# Refining a minibinder against a streptococcal DUF1700 protein

The starting design was a helical minibinder of 65 residues that lay with its second helix against the target, a DUF1700 domain-containing protein from Streptococcus.

Target sequence: MTKVEYLAKLDWYLRKLPKDDYQEAMDYFREYFDESGPENEEAVIAELGTPKEAARDIISRLLDEKIIDADATETPKKMGNNGLDC

Starting design: PSIRYRRMKKLIKLFKRKVKLAKKRKNPKMVAILMIGIVMLEFFEDMSKKKQKKLIKKAEKLLNQ

Predicted structure:
Amino acid sequence: MTKVEYLAKLDWYLRKLPKDDYQEAMDYFREYFDESGPENEEAVIAELGTPKEAARDIISRLLDEKIIDADATETPKKMGNNGLDC
Amino acid sequence: PSIRYRRMKKLIKLFKRKVKLAKKRKNPKMVAILMIGIVMLEFFEDMSKKKQKKLIKKAEKLLNQ
């Protein structure tokens, strides 16, 4: 599977997201490939998993981030260790 | 099985109704959260039982906001 084919499959899974979140997700994957370079394309795809798995994971991350942000804005509770400083 | 699947289908329907309400109230943050939630719920059948239960709880929390 090529980088172009991988990104096309991601687009299929991510296209129903709000436009800003769709662009953020696609840019994340494009930058991931760009940082690794074209000679590491197969290794990047192996690391990311199937397009379906990668899409599911980034959608889950986006949802969690927005929930945490909304919760903090509504009631500033001490959430303790947030584990999203990656 | 059939209980979690029926719960998931109901959640999608409720999320779609809440998207319309959030748009009417001009709350773009809530619109985005709910739309992303709908997309995540469409992955339900491809998730483990553990992940399915976590997603249902997360979706129910969002509906109560």

All structures and binding effects described here were predicted by computation, not measured.

Binder Ile36, Val39, Met40 and Phe43 covered a largely nonpolar patch around target Leu17, Ile59 and Leu63. At its edges, binder Glu42, Asp46 and Lys58 formed salt bridges with target Lys16, Lys52 and Asp64, respectively. Each design made substitutions in the template, meaning the best binder so far. Residues belong to the binder unless marked as the target's.

## 1. Val39→Tyr and Phe43→Gln

Val39 touched target Lys16, Leu17 and Ile59, while Phe43 lay against target Tyr13, Lys52, Arg56 and Ile59. Judged against the template, this design's predicted hold on the target was far looser. No reliable pose emerged. Crowding at position 39 or loss of the ring at 43 could have been responsible.

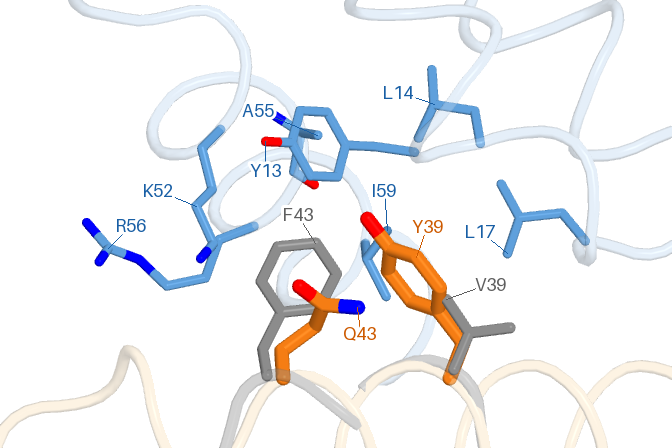
Val39→Tyr and Phe43→Gln overlaid on the earlier pose, with old side chains gray, new ones orange and target residues, including Tyr13, Leu17 and Ile59, blue. In every panel, a dashed line is a polar contact in that particular model; a bond that most other predictions lack is treated as absent in the text.

## 2. Ile33→Ala and Met35→Ile

In helix 2, Ile33 touched target Lys66 and Met35 touched target Pro18. With both substitutions applied, modelled binding strengthened, and this design became the template.

Both new residues kept those partners. Ala32 shifted from target Lys66 to target Pro18, Ile36 gained target Leu62, and the binder's own Leu62 lost its packing against target Ile67. The more compact side chains may have let the helix settle better, though neither could be credited alone.

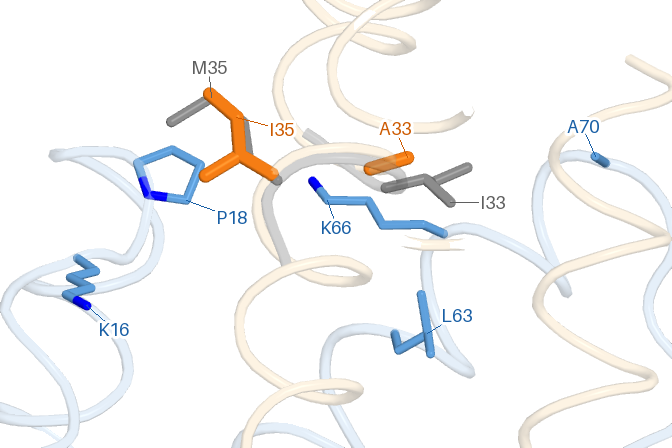
Ile33→Ala and Met35→Ile beside target Pro18 and Lys66.

## 3. Val39→Met and Phe43→Arg

Val39 and Phe43 shared target Ile59, and the ring also met target Lys52 and Arg56. With methionine and arginine introduced, predicted affinity fell sharply. The binder could not be placed with confidence. Arginine may have been repelled by those two positive residues, although methionine's part was not separated.

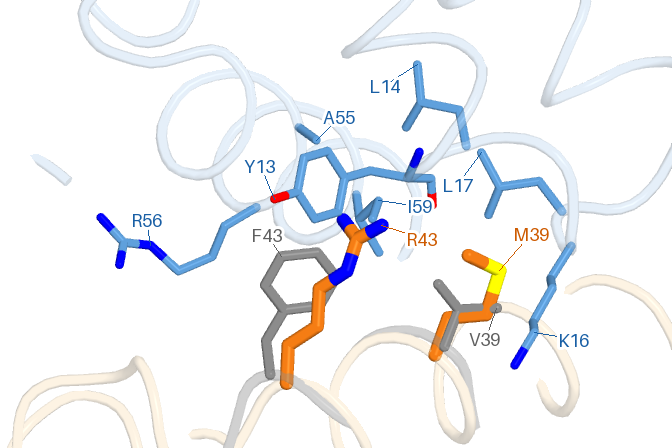
Val39→Met and Phe43→Arg overlaid near target Leu17, Arg56 and Ile59.

## 4. Val39→Asp and Lys58→Gly

Val39 rested on the target loop at Lys16 and Leu17. Lys58, in helix 3, paired with target Asp64 and touched target Ile67. A binder carrying both substitutions was expected to lose much of its affinity, and no dependable pose was found. Aspartate probably brought charge too close to nonpolar surface, while glycine removed a salt bridge and may have loosened the helix.

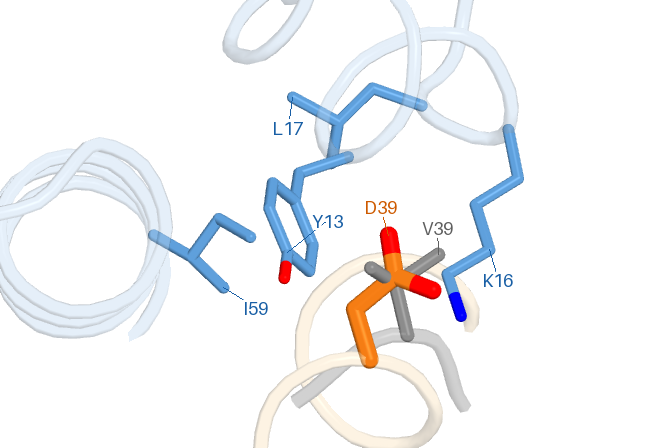
Val39→Asp with target Lys16, Leu17 and Ile59.

## 5. Ile35→Met and Lys61→Glu

Ile35 sat on target Pro18, while Lys61 in helix 3 only grazed target Ile67 and Asp71. The effect of this pair was to lower predicted affinity. Met35 still met target Pro18, but Glu61 had no lasting partner. Ala32 lost target Pro18 and binder Leu62 regained target Ile67, partly undoing the shift in design 2. That reversal, or repulsion between Glu61 and target Asp71, may explain the decline.

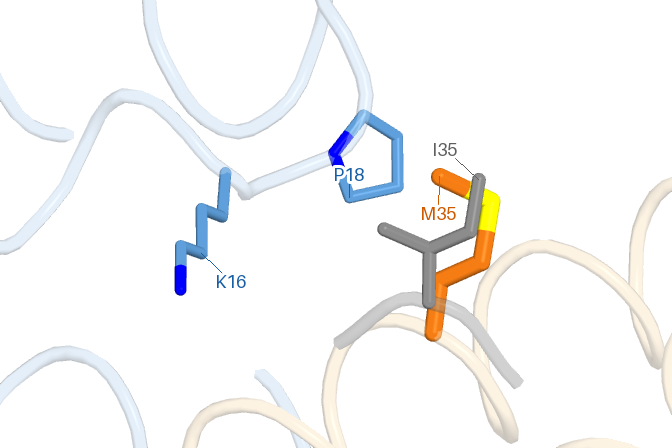
Ile35→Met beside target Lys16 and Pro18.

## 6. Met40→Ala and Asp46→Ala

Met40 lay across target Arg56, Ile59, Ser60 and Leu63. Asp46, in the loop after helix 2, paired with target Lys52. In the presence of both alanines, computed binding appeared greatly diminished. Ala40 scarcely reached target Ile59 and Leu63, and Ala46 kept a backbone hydrogen bond to target Arg56 but lost the salt bridge. Either loss could have been costly.

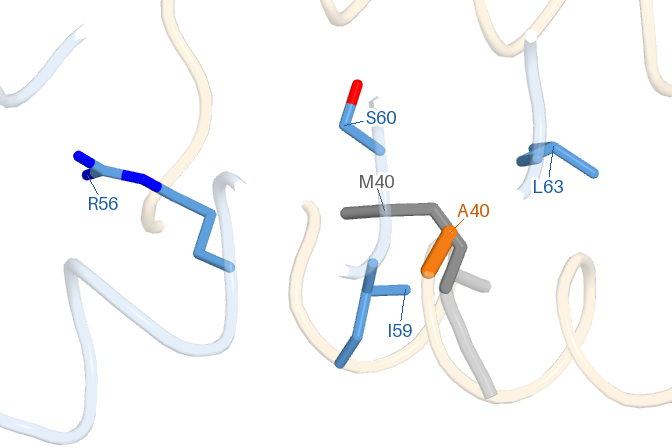
Met40→Ala facing target Arg56, Ile59, Ser60 and Leu63.

## 7. Arg17→Lys and Val39→Glu

Arg17, in helix 1, had no persistent target contact, whereas Val39 touched target Lys16, Leu17 and Ile59. Compared with the template, this design's predicted hold was firmer, and both substitutions were carried forward.

Lys17 stayed out of the interface, and Glu39 kept all of valine's partners. Phe43 gained target Ala55, while Ile36 lost target Leu17 and Glu42 lost its bridge to target Lys16. Being longer than aspartate, glutamate may pack with its carbon stem while holding its charge near target Lys16. No such salt bridge was seen, however, and Lys17 could have contributed.

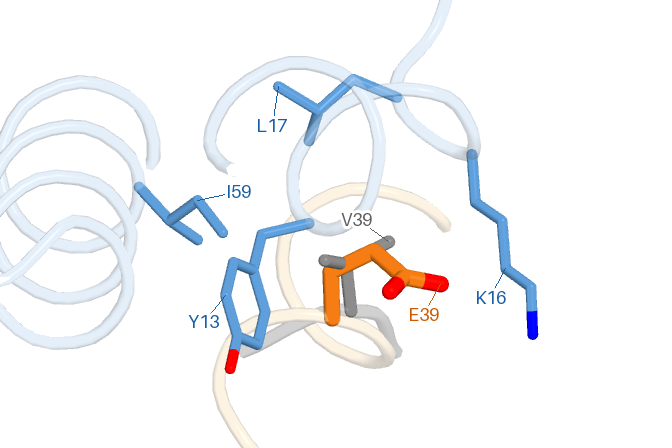
Val39→Glu with target Lys16, Leu17 and Ile59.

## 8. Ala32→Asn and Met40→Asn

Ala32 touched target Pro18, and Met40 covered target Ile59, Ser60 and Leu63. When both asparagines were applied, modelled binding weakened greatly. Asn32 added target Lys66, but Asn40 kept only target Ile59 and Phe43 lost target Ala55. Glu42 regained its bridge and Met47 reached target Arg56, apparently without compensating. A short polar side chain probably suited position 40 poorly.

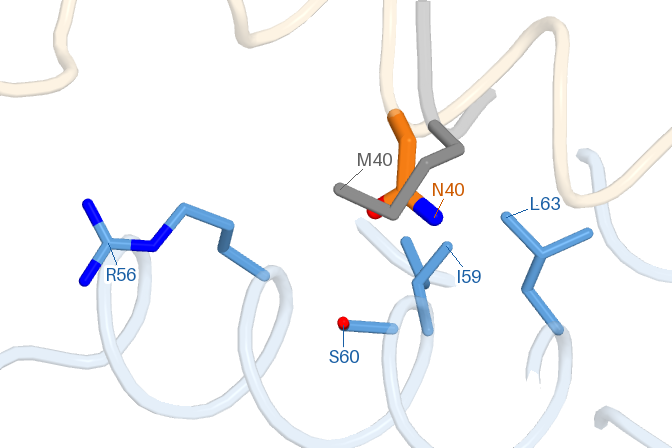
Met40→Asn facing target Ile59, Ser60 and Leu63.

## 9. Lys26→Gly and Met40→Asn

Lys26 lay in a loop with no regular target partner, while Met40 touched target Ile59, Ser60 and Leu63. With this pair introduced, predicted affinity fell steeply. Gly26 made no steady contact either, and Asn40 retained target Ile59 and Leu63. A second large loss with Asn40 pointed toward that substitution, although it was never tested alone.

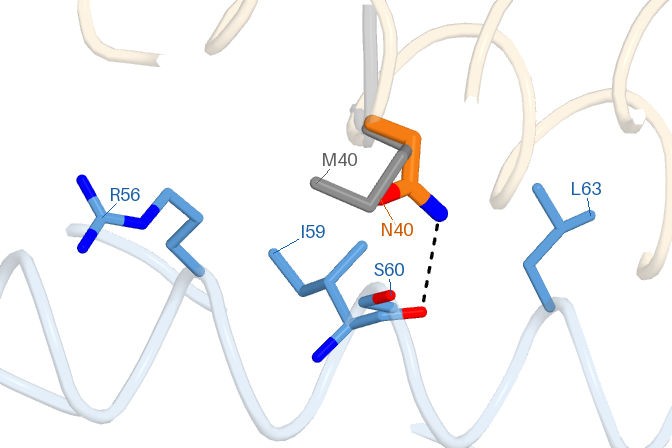
Met40→Asn with target Arg56, Ile59, Ser60 and Leu63.

## 10. Glu39→Gln and Met40→Gly

Glu39 touched target Lys16 and Leu17, Met40 touched target Ser60 and Leu63, and both met target Ile59. A binder carrying these substitutions was expected to have far lower affinity. Gln39 kept its partners, but Gly40 merely brushed target Ile59. Among other shifts, Lys61 lost a salt bridge to target Asp71, and Lys51 approached the like-charged target Arg56. The gap left at position 40 was a likely cause.

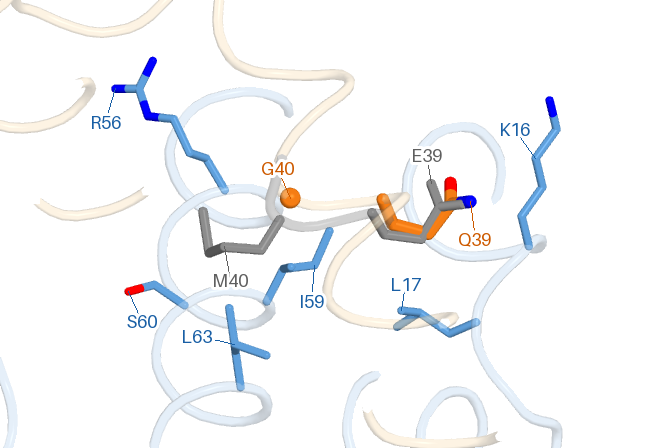
Glu39→Gln and Met40→Gly near target Lys16, Ile59 and Leu63.

## 11. Phe43→Glu and Asp46→Tyr

Phe43 lay against target Lys52, Ala55, Arg56 and Ile59, and Asp46 paired with the same lysine. What this pair did was lower predicted affinity severely, leaving the pose uncertain. Despite the positive charges nearby, glutamate probably could not replace the ring's packing, and tyrosine could not form the salt bridge.

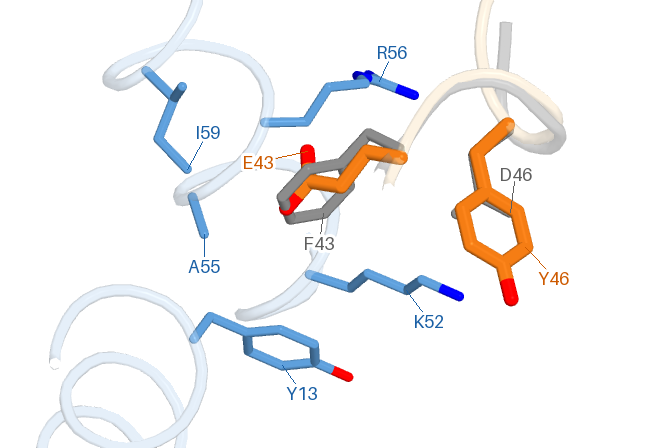
Phe43→Glu and Asp46→Tyr overlaid near target Lys52, Arg56 and Ile59.

## 12. Met40→Glu and Lys58→Tyr

Met40 covered target Ile59, Ser60 and Leu63, while Lys58 engaged target Asp64 and Ile67. In the presence of these substitutions, modelled binding appeared much diminished, with no trustworthy pose. Burying a charge at position 40 and removing one at 58 were both plausible causes.

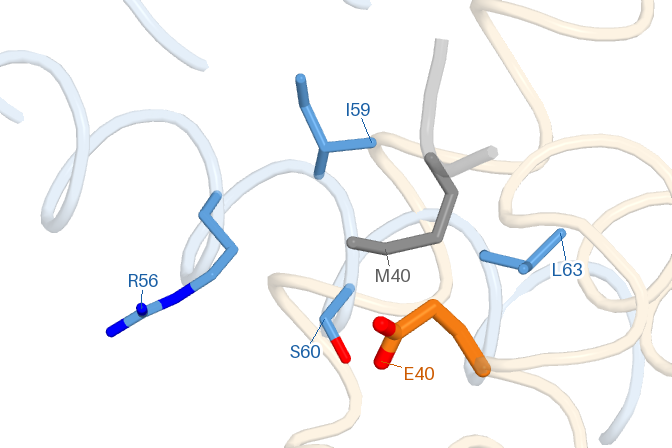
Met40→Glu overlaid near target Ile59, Ser60 and Leu63.

## 13. Ile36→Gly and Phe43→Leu

Ile36 nestled among target Pro18, Asp21, Leu62, Leu63 and Lys66. Two turns along, Phe43 reached from target Lys52 to target Ile59. Judged against the template, the predicted hold was far looser, and the binder's placement was unresolved. Both substitutions removed nonpolar bulk, and glycine may also have destabilized helix 2.

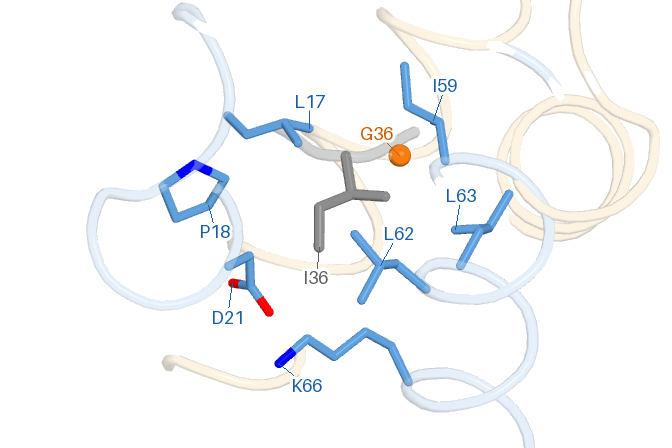
Ile36→Gly overlaid among target Pro18, Leu62, Leu63 and Lys66.

## 14. Ala32→Leu and Ile36→Leu

Ala32 touched target Pro18, and Ile36 sat between that proline and the target helix bearing Leu63. When both leucines were applied, computed binding weakened drastically, and no convincing pose remained. Hydrophobicity alone seemed insufficient: Leu32 may have been too large, or position 36 may depend on isoleucine's branching.

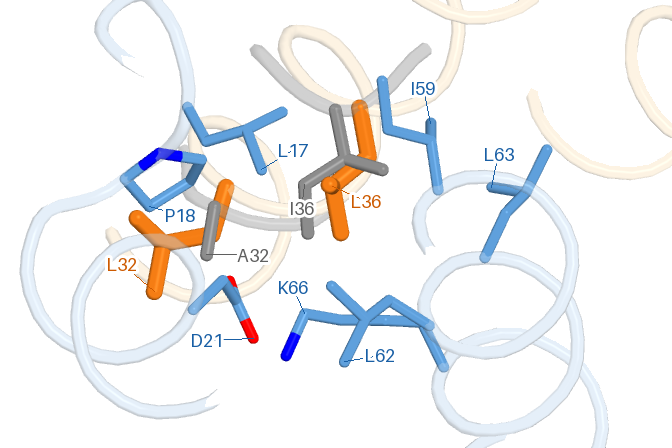
Ala32→Leu and Ile36→Leu among target Pro18, Leu63 and Lys66.

## 15. Lys58→Arg and Gln65→Ile

Lys58 engaged target Asp64 and Ile67, and the terminal Gln65 grazed target Ala70. With arginine and isoleucine introduced, predicted affinity fell sharply. Arg58 kept both contacts, added target Leu63 and hydrogen-bonded to the backbone of target Ser60, while Ile65 met target Glu74. These contacts did not explain the loss.

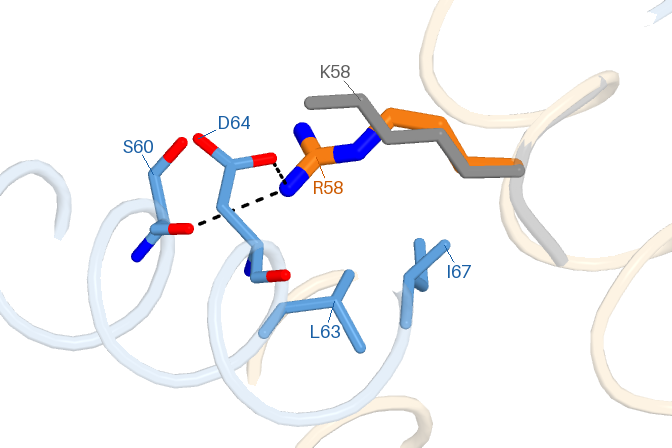
Lys58→Arg near target Ser60, Asp64 and Ile67, with the old binder laid onto the new pose.

## 16. Ala33→Trp and Asp46→Trp

Ala33 touched target Lys66, and Asp46 made polar contacts with target Lys52 and Arg56. A binder carrying both tryptophans was expected to bind far more weakly. It had no well-defined pose, perhaps because the large rings obstructed close approach or because the salt bridge was gone.

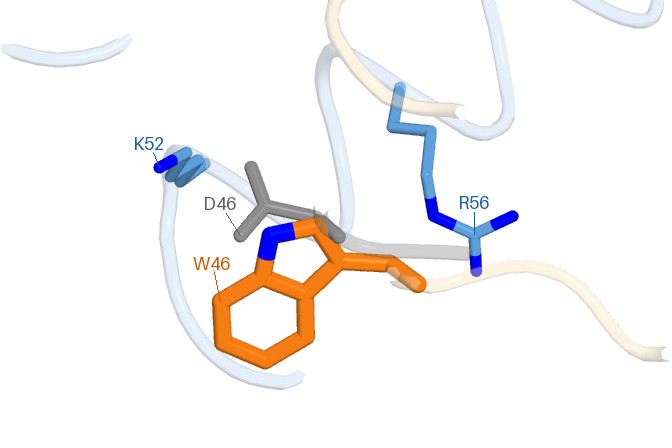
Asp46→Trp beside target Lys52 and Arg56.

## 17. Leu62→His and Gln65→Asp

Binder Leu62 and Gln65 only skimmed target Leu63 and Ala70, respectively. Together the substitutions lowered predicted affinity greatly and left no reliable pose. Such light contacts hardly accounted for this, though histidine may have disturbed helix 3, or target Asp71 and Glu74 may have repelled the aspartate.

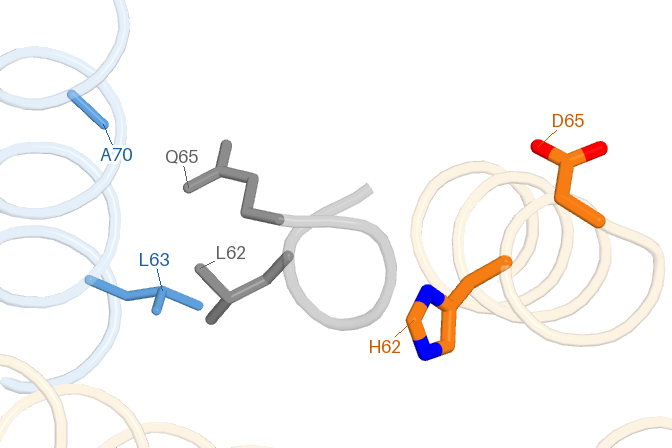
Leu62→His and Gln65→Asp overlaid near target Leu63 and Ala70.

## 18. Ile35→Ala and Gln65→Arg

Ile35 rested on target Pro18, and Gln65 lightly touched target Ala70. In the presence of this pair, modelled binding appeared diminished. Ala35 still reached the proline, Ile36 regained target Leu17, and Arg65 lay against target Ala70 and formed salt bridges with target Asp71 and Glu74. Exposed bridges may have been worth less than the bulk lost at position 35.

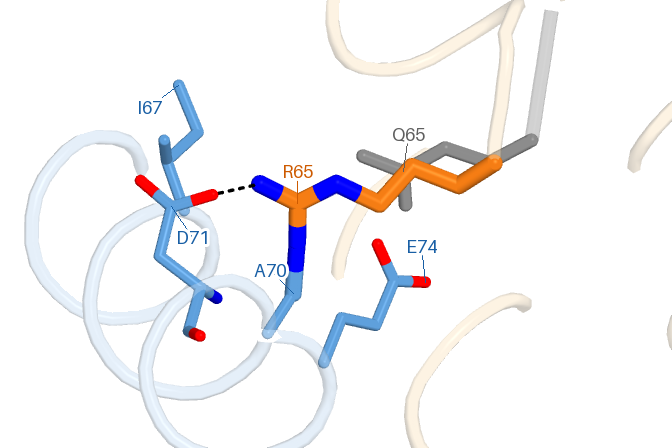
Gln65→Arg near target Ala70, Asp71 and Glu74.

## The resulting binder and the target's preferences

Design 7 was the best overall, carrying Arg17→Lys, Ile33→Ala, Met35→Ile and Val39→Glu. It was predicted to bind far better than the starting design, with a confidently modelled interface.

Final design: PSIRYRRMKKLIKLFKKKVKLAKKRKNPKMVAALIIGIEMLEFFEDMSKKKQKKLIKKAEKLLNQ

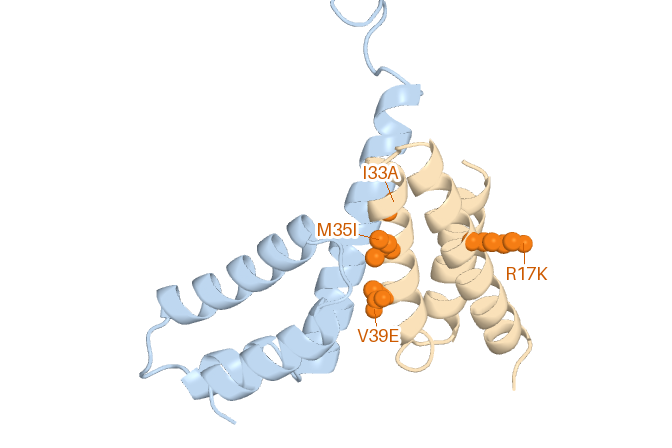
The final complex, with the target pale blue, the binder pale orange and side chains that differ from the start as orange spheres.

Because substitutions came in pairs, preferences at single positions remained inferences. The predictions favored three large nonpolar anchors on helix 2: Ile36 between target Pro18 and Leu63, Met40 over target Ile59 and Leu63, and Phe43 against target Ala55 and its neighbors. Beside these, they favored small alanines at 32 and 33, isoleucine at 35 on target Pro18, and glutamate at 39 by target Lys16. At the rim they favored complementary charges, with Asp46, Lys58 and Lys61 facing target Lys52, Asp64 and Asp71, respectively.

The predictions disfavored designs that shrank the anchors or made them polar, put bulky residues at 32 or 33, or gave up those rim charges. Extra contacts near the binder's C-terminus were not enough to improve predicted binding.